The starting design was a nanobody resting against a helix and a neighbouring strand of its target, a DUF1642 domain-containing protein from Lactobacillaceae.

Target: MPDDLPVIPMAAGDEIEIAKMRGQSIIELLEPLYSTDTLKTSQSVTGVWTWAVDHSDTFARAWLLGVWRVEETGEIVKLEAEK

Starting nanobody: QVQLVESGGGLVQAGGSLRLSCAASGRNFRIGPMGWFRQAPGKEREFVAVVNWSGGRTDYAHSVKGRFTISRDNAKNTVYLQMNSLKPEDTAVYYCAVYARDEGGYAKYYWGQGTQVTVSS

The two are predicted to dock like this:
């Protein structure tokens, strides 16, 4: 069992995968946490963004490492390594 | 390996509609997010739409919001793109893409071959 994997909700892993598909940067991934846009601010206080506001280091670490454990299932997700 | 087969492209007049389909198949893979991209002649490939595994989280390029709808049918491992109110600037080759996990837990990115959409004025 890897000791140091970030543990994130499934919905947070979904956001990482979607942002990677879109070719977005970490700044764009985290936008709901710092945007003053009313729609994005509303997202920041509900759902996965409620978790993310309190766990932004863990969320960012999962993004940077490209590997995490899904909180709800215990499964490990590994994004394809860059070559 | 995941194989992707797009269909539904063609020639349509401006203001018309098309529905694209992309079926994913393969062994020992789980299909994650699925999306659509497009490439017009002489331009870089651009993002169009994406949907997560459950279908509950979608996102769109600004240029297609309100006109295009992405959806998926997990029983068929198929993603759809309903394109309404088509404009000549929507003319492009449309590509399906998926982020799928293999047996080792690695999530890999796969592309289809593309289907041509041509919108005449």
């Amino acid at each position: 069992m890897p000791d140091d994997l970030p543990v994130i909700p499934m919905a947070a892993g979904d956001e990482i995968e979607i942002a990677k598909m879109r070719g977005q940067s970490i700044i764009e991934l985290l936008e709901p946490l710092y945007s003053t846009d009313t729609l994005k601010t509303s997202q920041s206080v509900t759902g996965v963004w409620t978790w993310a506001v309190d766990h932004s280091d863990t969320f960012a670490r999962a993004w940077l490492l490209g590997v995490w454990r899904v909180e709800e299932t215990g499964e490990i997700v590994k994004l394809e390594a860059e070559k | 390996q995941v194989q992707l087969v797009e269909s539904g492209g063609g020639l349509v007049q401006a203001g018309g509609s098309l529905r694209l389909s992309c079926a994913a198949s393969g062994r020992n893979f789980r299909i994650g997010p699925m999306g659509w991209f497009r490439q017009a002649p002489g331009k870089e490939r651009e993002f169009v739409a994406v949907v997560n595994w459950s279908g509950g989280r979608t996102d769109y390029a600004h240029s297609v919001k309100g006109r295009f709808t992405i959806s998926r049918d997990n029983a068929k491992n198929t993603v759809y793109l309903q394109m309404n109110s088509l404009k000549p600037e929507d003319t492009a080759v449309y590509y399906c893409a998926v982020y799928a996990r293999d047996e080792g837990g690695y999530a890999k990115y796969y592309w289809g071959q593309g289907t041509q959409v041509t919108v005449s004025s």

Residues are numbered sequentially along each chain, without antibody numbering. On the target's helix, I18 and M21 offered a hydrophobic patch, flanked by D14, E15, E17 and R22. The nanobody covered it with CDR1, CDR2, CDR3 and the framework's F37 and F47, while the CDR3 backbone hydrogen-bonded to the target's K78 and E80. Every structure and binding effect we will see was computed, not measured. Each candidate mutated the nanobody and was compared with the best design so far, the incumbent.

## Candidate 1

Y99→S, in CDR3, gave a predicted gain and became the incumbent. The tyrosine had leaned against the target's E17, M21 and L79; serine instead hydrogen-bonded to E17. The nanobody's Y109 also moved its hydrogen bond from the backbone of M21 to that of E17. A small polar group seemed to suit this spot better than a bulky ring.

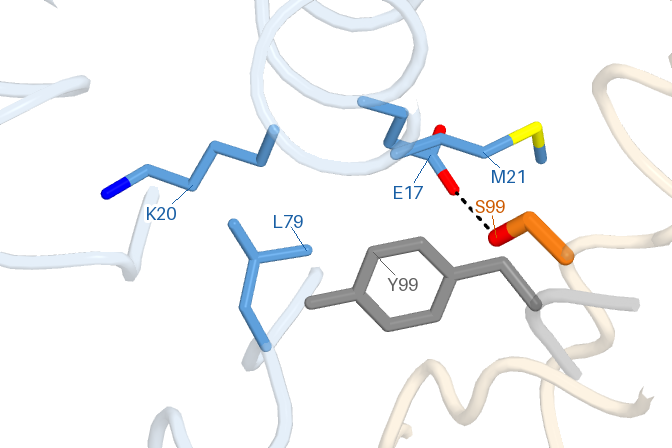
Y99→S near target E17, M21 and L79, with the old side chain gray, the new one orange and target residues blue. Only one of the repeated predictions is pictured each time, with dashes for its possible hydrogen bonds; the text goes by what most predictions agree on, which may be fewer bonds.

## Candidate 2

With P33→E in CDR1, computed binding went down sharply. Proline had rested on the target's E17 and I18, whereas the mutant could not be placed reliably. A negative charge so near E17 was a plausible cause.

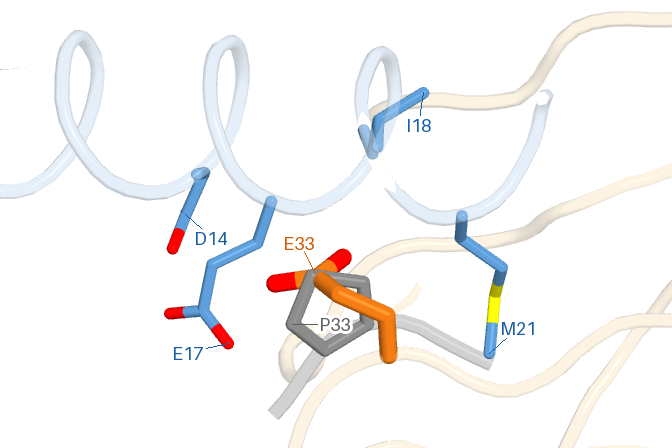
P33→E with target D14, E17 and I18.

## Candidate 3

R57→T in CDR2 and Y109→K in CDR3 were together expected to hurt. Threonine gave up arginine's salt bridge to the target's E15. Lysine stayed against M21, but hydrogen-bonded to the backbone of K20 instead of E17. The missing charge pair may have mattered, though neither mutation was tested alone.

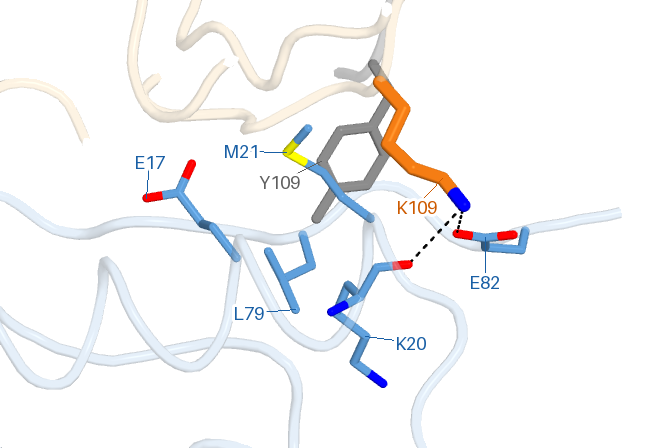
Y109→K with target E17, K20 and M21.

## Candidate 4

N52→K, in CDR2, brought a large predicted loss. Asparagine had hydrogen-bonded to the target's D14. You might expect lysine to welcome an acidic neighbour, but no dependable binding arrangement emerged. Perhaps the longer chain lacked room.

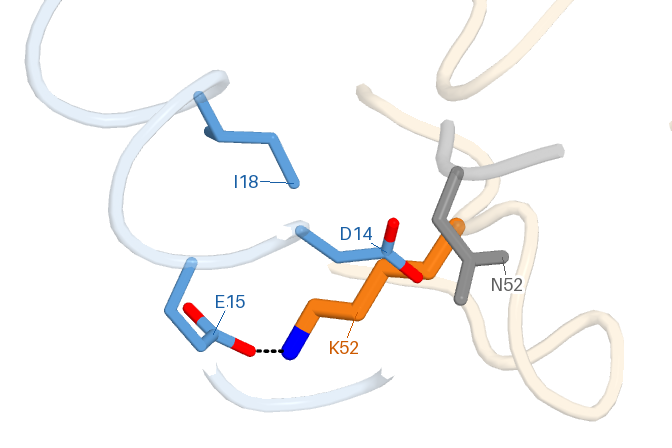
N52→K with target D14, E15 and I18.

## Candidate 5

W53→I in CDR2 plus A97→R in CDR3 left computed binding essentially unchanged, so the incumbent stayed. Isoleucine, like tryptophan, only grazed the target's D14. Arginine lay against M21 and hydrogen-bonded to its backbone, yet the added contact brought no net benefit.

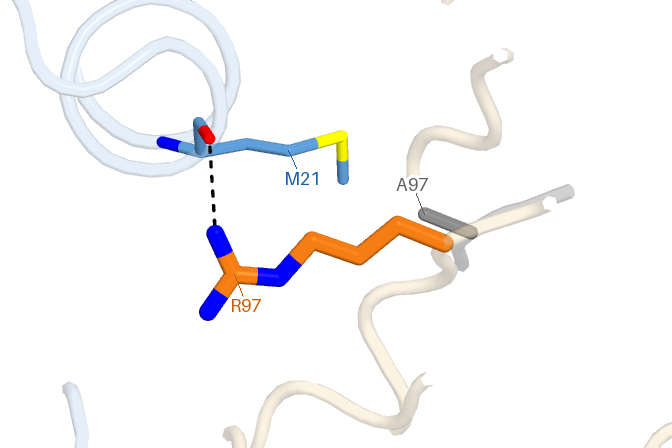
A97→R with target M21.

## Candidate 6

K108→L, in CDR3, was predicted to be neutral and was not kept. Both side chains lay against the target's E80, suggesting that lysine's charge contributed little there.

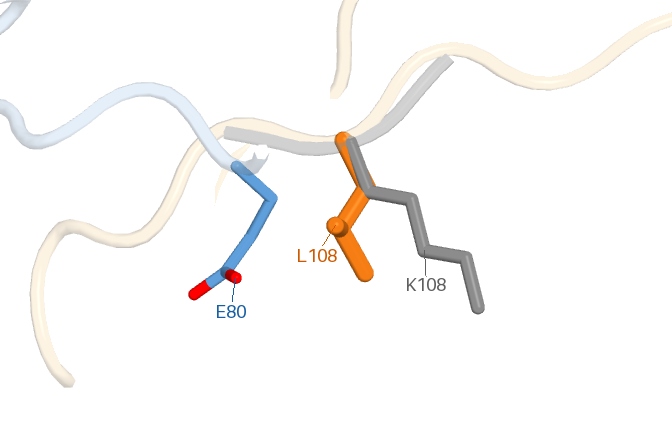
K108→L with target E80.

## Candidate 7

The CDR3 pair A107→K and Y109→R was predicted to diminish binding. Lysine kept alanine's backbone bonds and added a salt bridge to the target's E17, while arginine hydrogen-bonded to the backbone of K20 instead of E17. However, the nanobody's G105 lost its backbone bond to K78. Long, charged side chains may have disturbed the loop's fit.

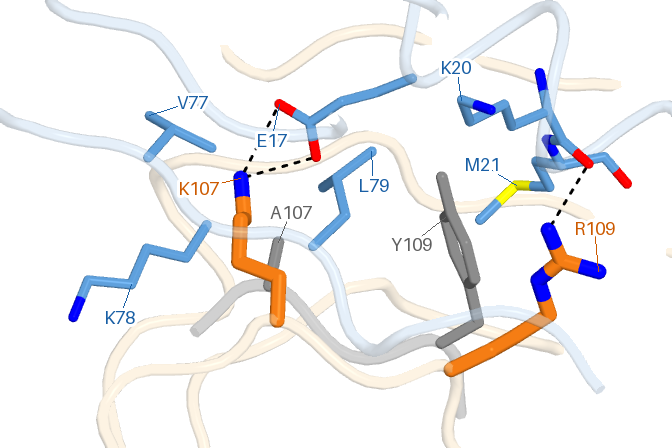
A107→K and Y109→R with target E17, K20, M21 and K78.

## Candidate 8

Computed binding went down with V50→P and R57→K, both in CDR2. Proline scarcely reached the target's I18, where valine had nestled, and lysine strayed from E15 toward V45 and T46. The nanobody's R101 also lost its salt bridge to E75. Any of these could have contributed.

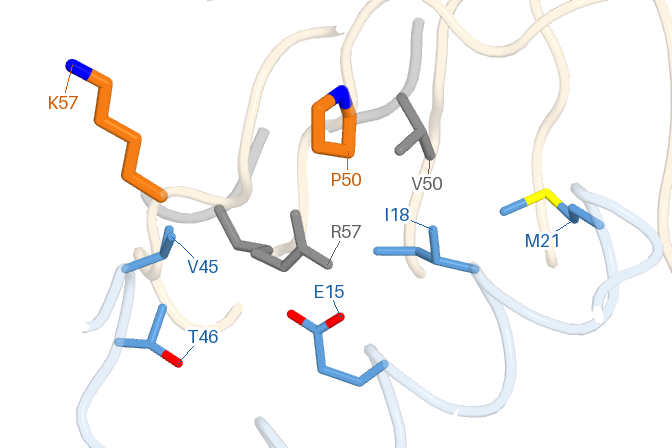
V50→P and R57→K with target E15, I18, V45 and T46.

## Candidate 9

R30→S in CDR1 and G105→N in CDR3 produced a predicted loss. Asparagine preserved the backbone bond to the target's K78, but serine could not replace arginine's salt bridge to E75. The nanobody's R101 let go of E75 too, leaving that acid without its partners, a possible explanation.

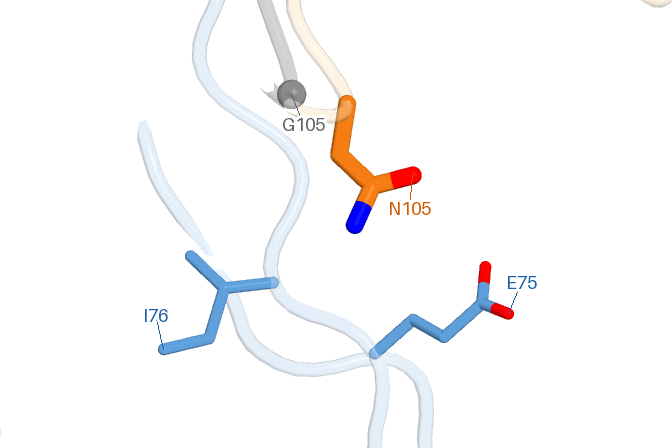
G105→N with target E75 and I76.

## Candidate 10

R57→K, now with Y106→R in CDR3, was expected to hurt. This time lysine retained the salt bridge to the target's E15, though without arginine's close packing. Position 106 shifted from the target's K78 to E80. Charge alone may not have been enough at 57, but the pairing left that uncertain.

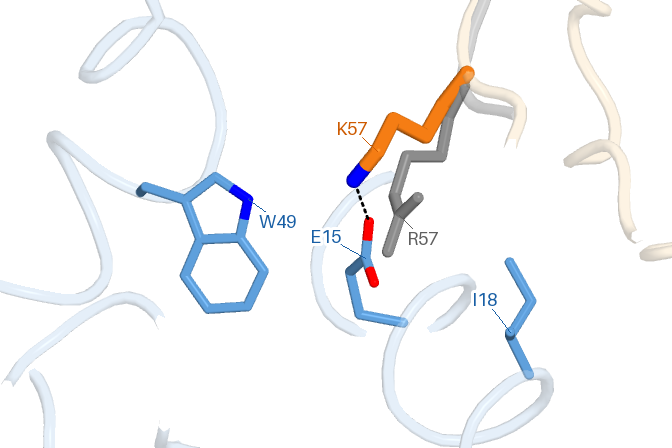
R57→K with target E15, I18 and W49.

## Candidate 11

For V50→A with K108→I, the predicted loss was large. Alanine largely withdrew from the target's I18, isoleucine only brushed E80, and the nanobody's R101 again released E75. Since leucine had been tolerated at 108, poorer coverage of I18 was a reasonable suspect, although isoleucine's different shape could also have counted.

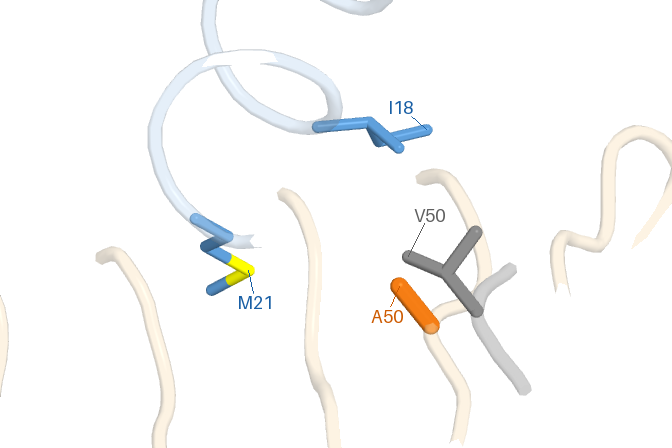
V50→A with target I18 and M21.

## Candidate 12

Y106→N and Y109→L, in CDR3, were predicted to boost binding and became part of the incumbent. Asparagine touched the target's E80 rather than K78. Leucine gave up tyrosine's hydrogen bond but stayed on M21, which the nanobody's A97 now contacted too. A snugger hydrophobic fit around methionine may have helped. Notice that this gain came despite R101 losing its bridge to the target's E75.

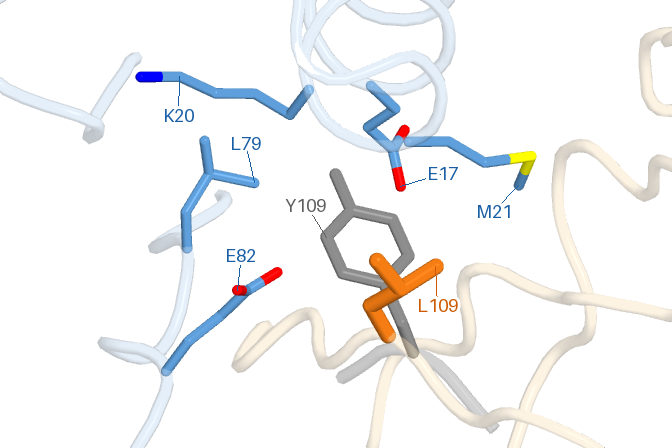
Y109→L with target E17, M21 and L79.

## Candidate 13

P33→A made computed binding go down. Alanine touched the target's E17 and M21 but no longer I18, and the nanobody's A97 slipped off M21. With no charge introduced this time, proline's shape or rigidity appeared to matter in itself.

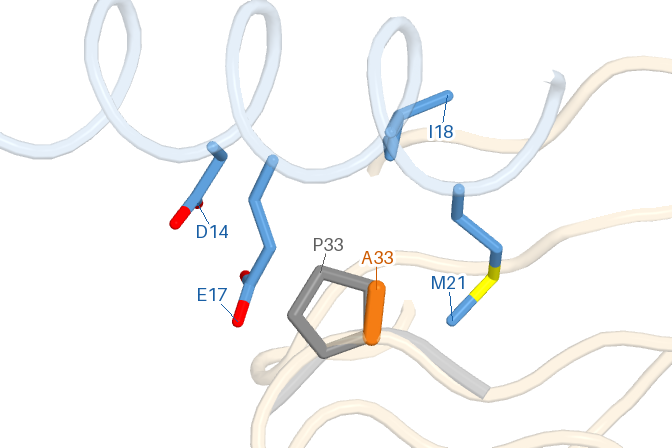
P33→A with target E17, I18 and M21.

## Candidate 14

S99→N with G105→D was predicted to diminish binding greatly. Asparagine preserved serine's hydrogen bond to the target's E17, but aspartate lost glycine's backbone bond to K78, and the nanobody's A97 left M21. Weaker pairing with the strand was one possible cause, crowding at 99 another.

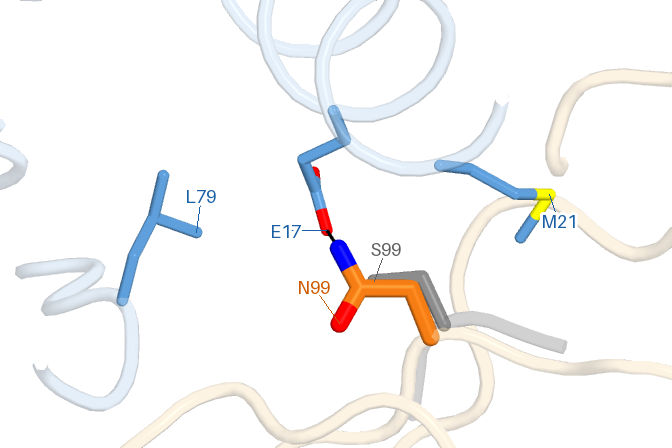
S99→N with target E17, M21 and L79.

## Candidate 15

R101→K, in CDR3, made little predicted difference, and the incumbent stood. Lysine reproduced both the salt bridge to the target's E17 and the contact with V77, so either long, basic side chain seemed adequate.

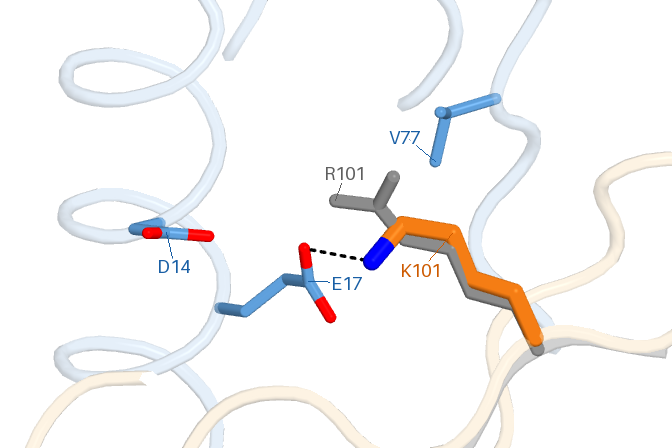
R101→K with target E17 and V77.

## Candidate 16

A predicted loss followed P33→H with R101→N. Histidine touched the target's D14, E17 and I18 and hydrogen-bonded to E17. But the nanobody's S99 lost its own bond to E17, and the short, neutral asparagine at 101 lost the salt bridge. Histidine's new contacts apparently could not compensate.

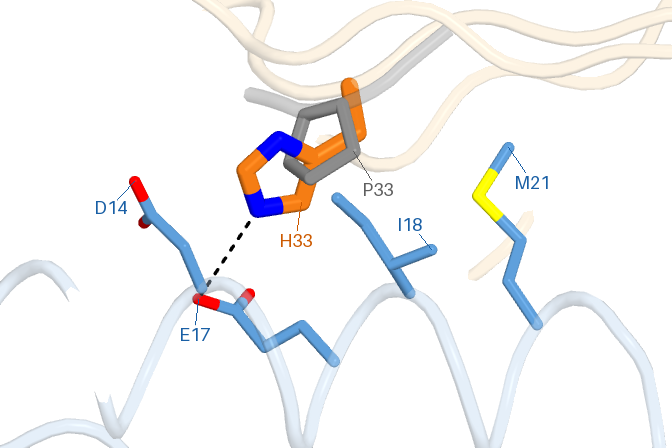
P33→H with target D14, E17 and I18.

## Candidate 17

W53→P and A107→V were together expected to help, and this candidate became the incumbent. Proline settled against the target's D14, where tryptophan had no lasting contact. Valine kept the backbone bonds and the contact with L79 while also reaching E17. The nanobody's R101 switched its salt bridge from E17 to E75. Both newcomers may have improved the fit, but their shares could not be separated.

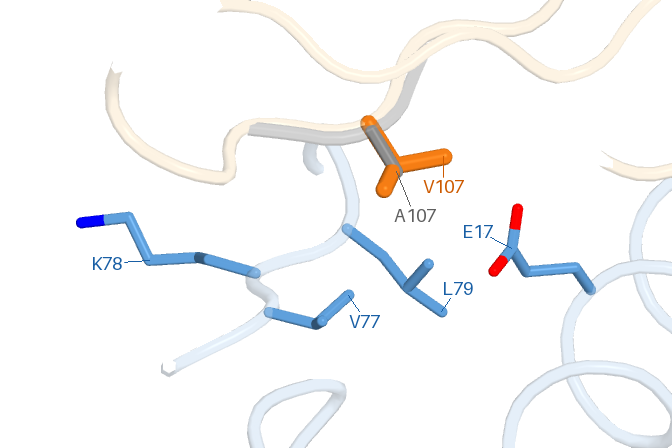
A107→V with target E17, K78 and L79.

## Candidate 18

With K108→Q, computed binding held about level, and the incumbent remained. Glutamine lay against the target's E80 as lysine had. The nanobody's R101 regained contact with E17 and V77, to no evident advantage.

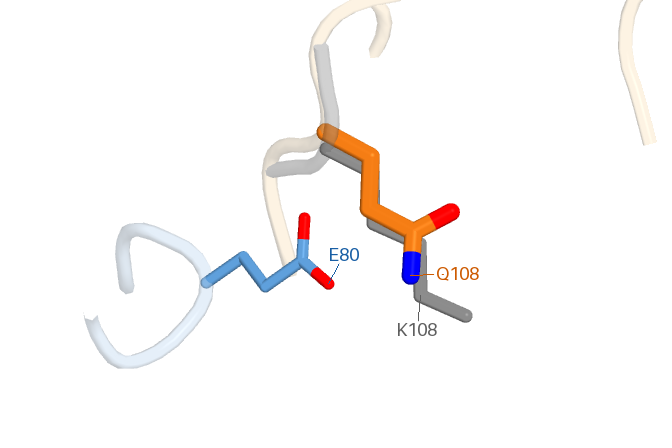
K108→Q with target E80.

## What the target wants

The best design was candidate 17, carrying W53→P, Y99→S, Y106→N, A107→V and Y109→L. It showed a large predicted gain over the start, with a confidently modelled interface.

Final nanobody: QVQLVESGGGLVQAGGSLRLSCAASGRNFRIGPMGWFRQAPGKEREFVAVVNPSGGRTDYAHSVKGRFTISRDNAKNTVYLQMNSLKPEDTAVYYCAVSARDEGGNVKLYWGQGTQVTVSS

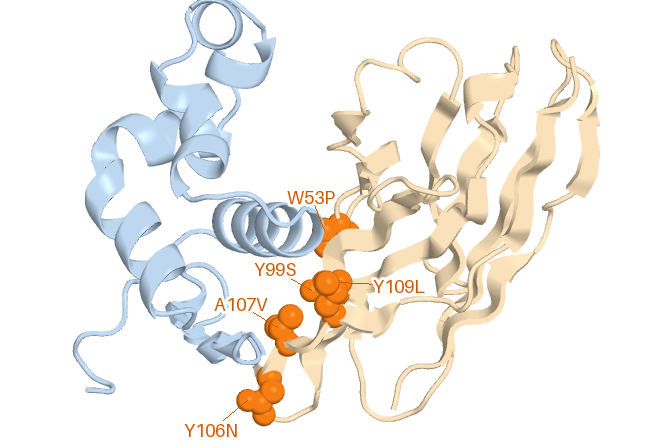
The final complex, with the target pale blue, the nanobody pale orange and side chains differing from the start as orange spheres.

The predictions favored hydrophobic cover for the target's I18 and M21, supplied by the nanobody's P33, V50, F37, A97 and L109. Around that patch, they favored keeping the nanobody's R30 and a basic residue at 101 near E75 and E17, R57 opposite E15, and D59 opposite R22, although D59 was never varied. A small hydrogen-bonding serine at 99 suited the target's E17. The nanobody's G105 and V107 held the backbone at K78 and E80, while position 108 accepted lysine, leucine or glutamine.

The predictions argued against replacing P33 or putting lysine at 52. More tentatively, because these mutations came in pairs, they discouraged changing V50, R57 or G105 and placing long, basic side chains at 107 or 109. Overall, they favored compact side chains that fitted closely over extra charges aimed at this acidic surface.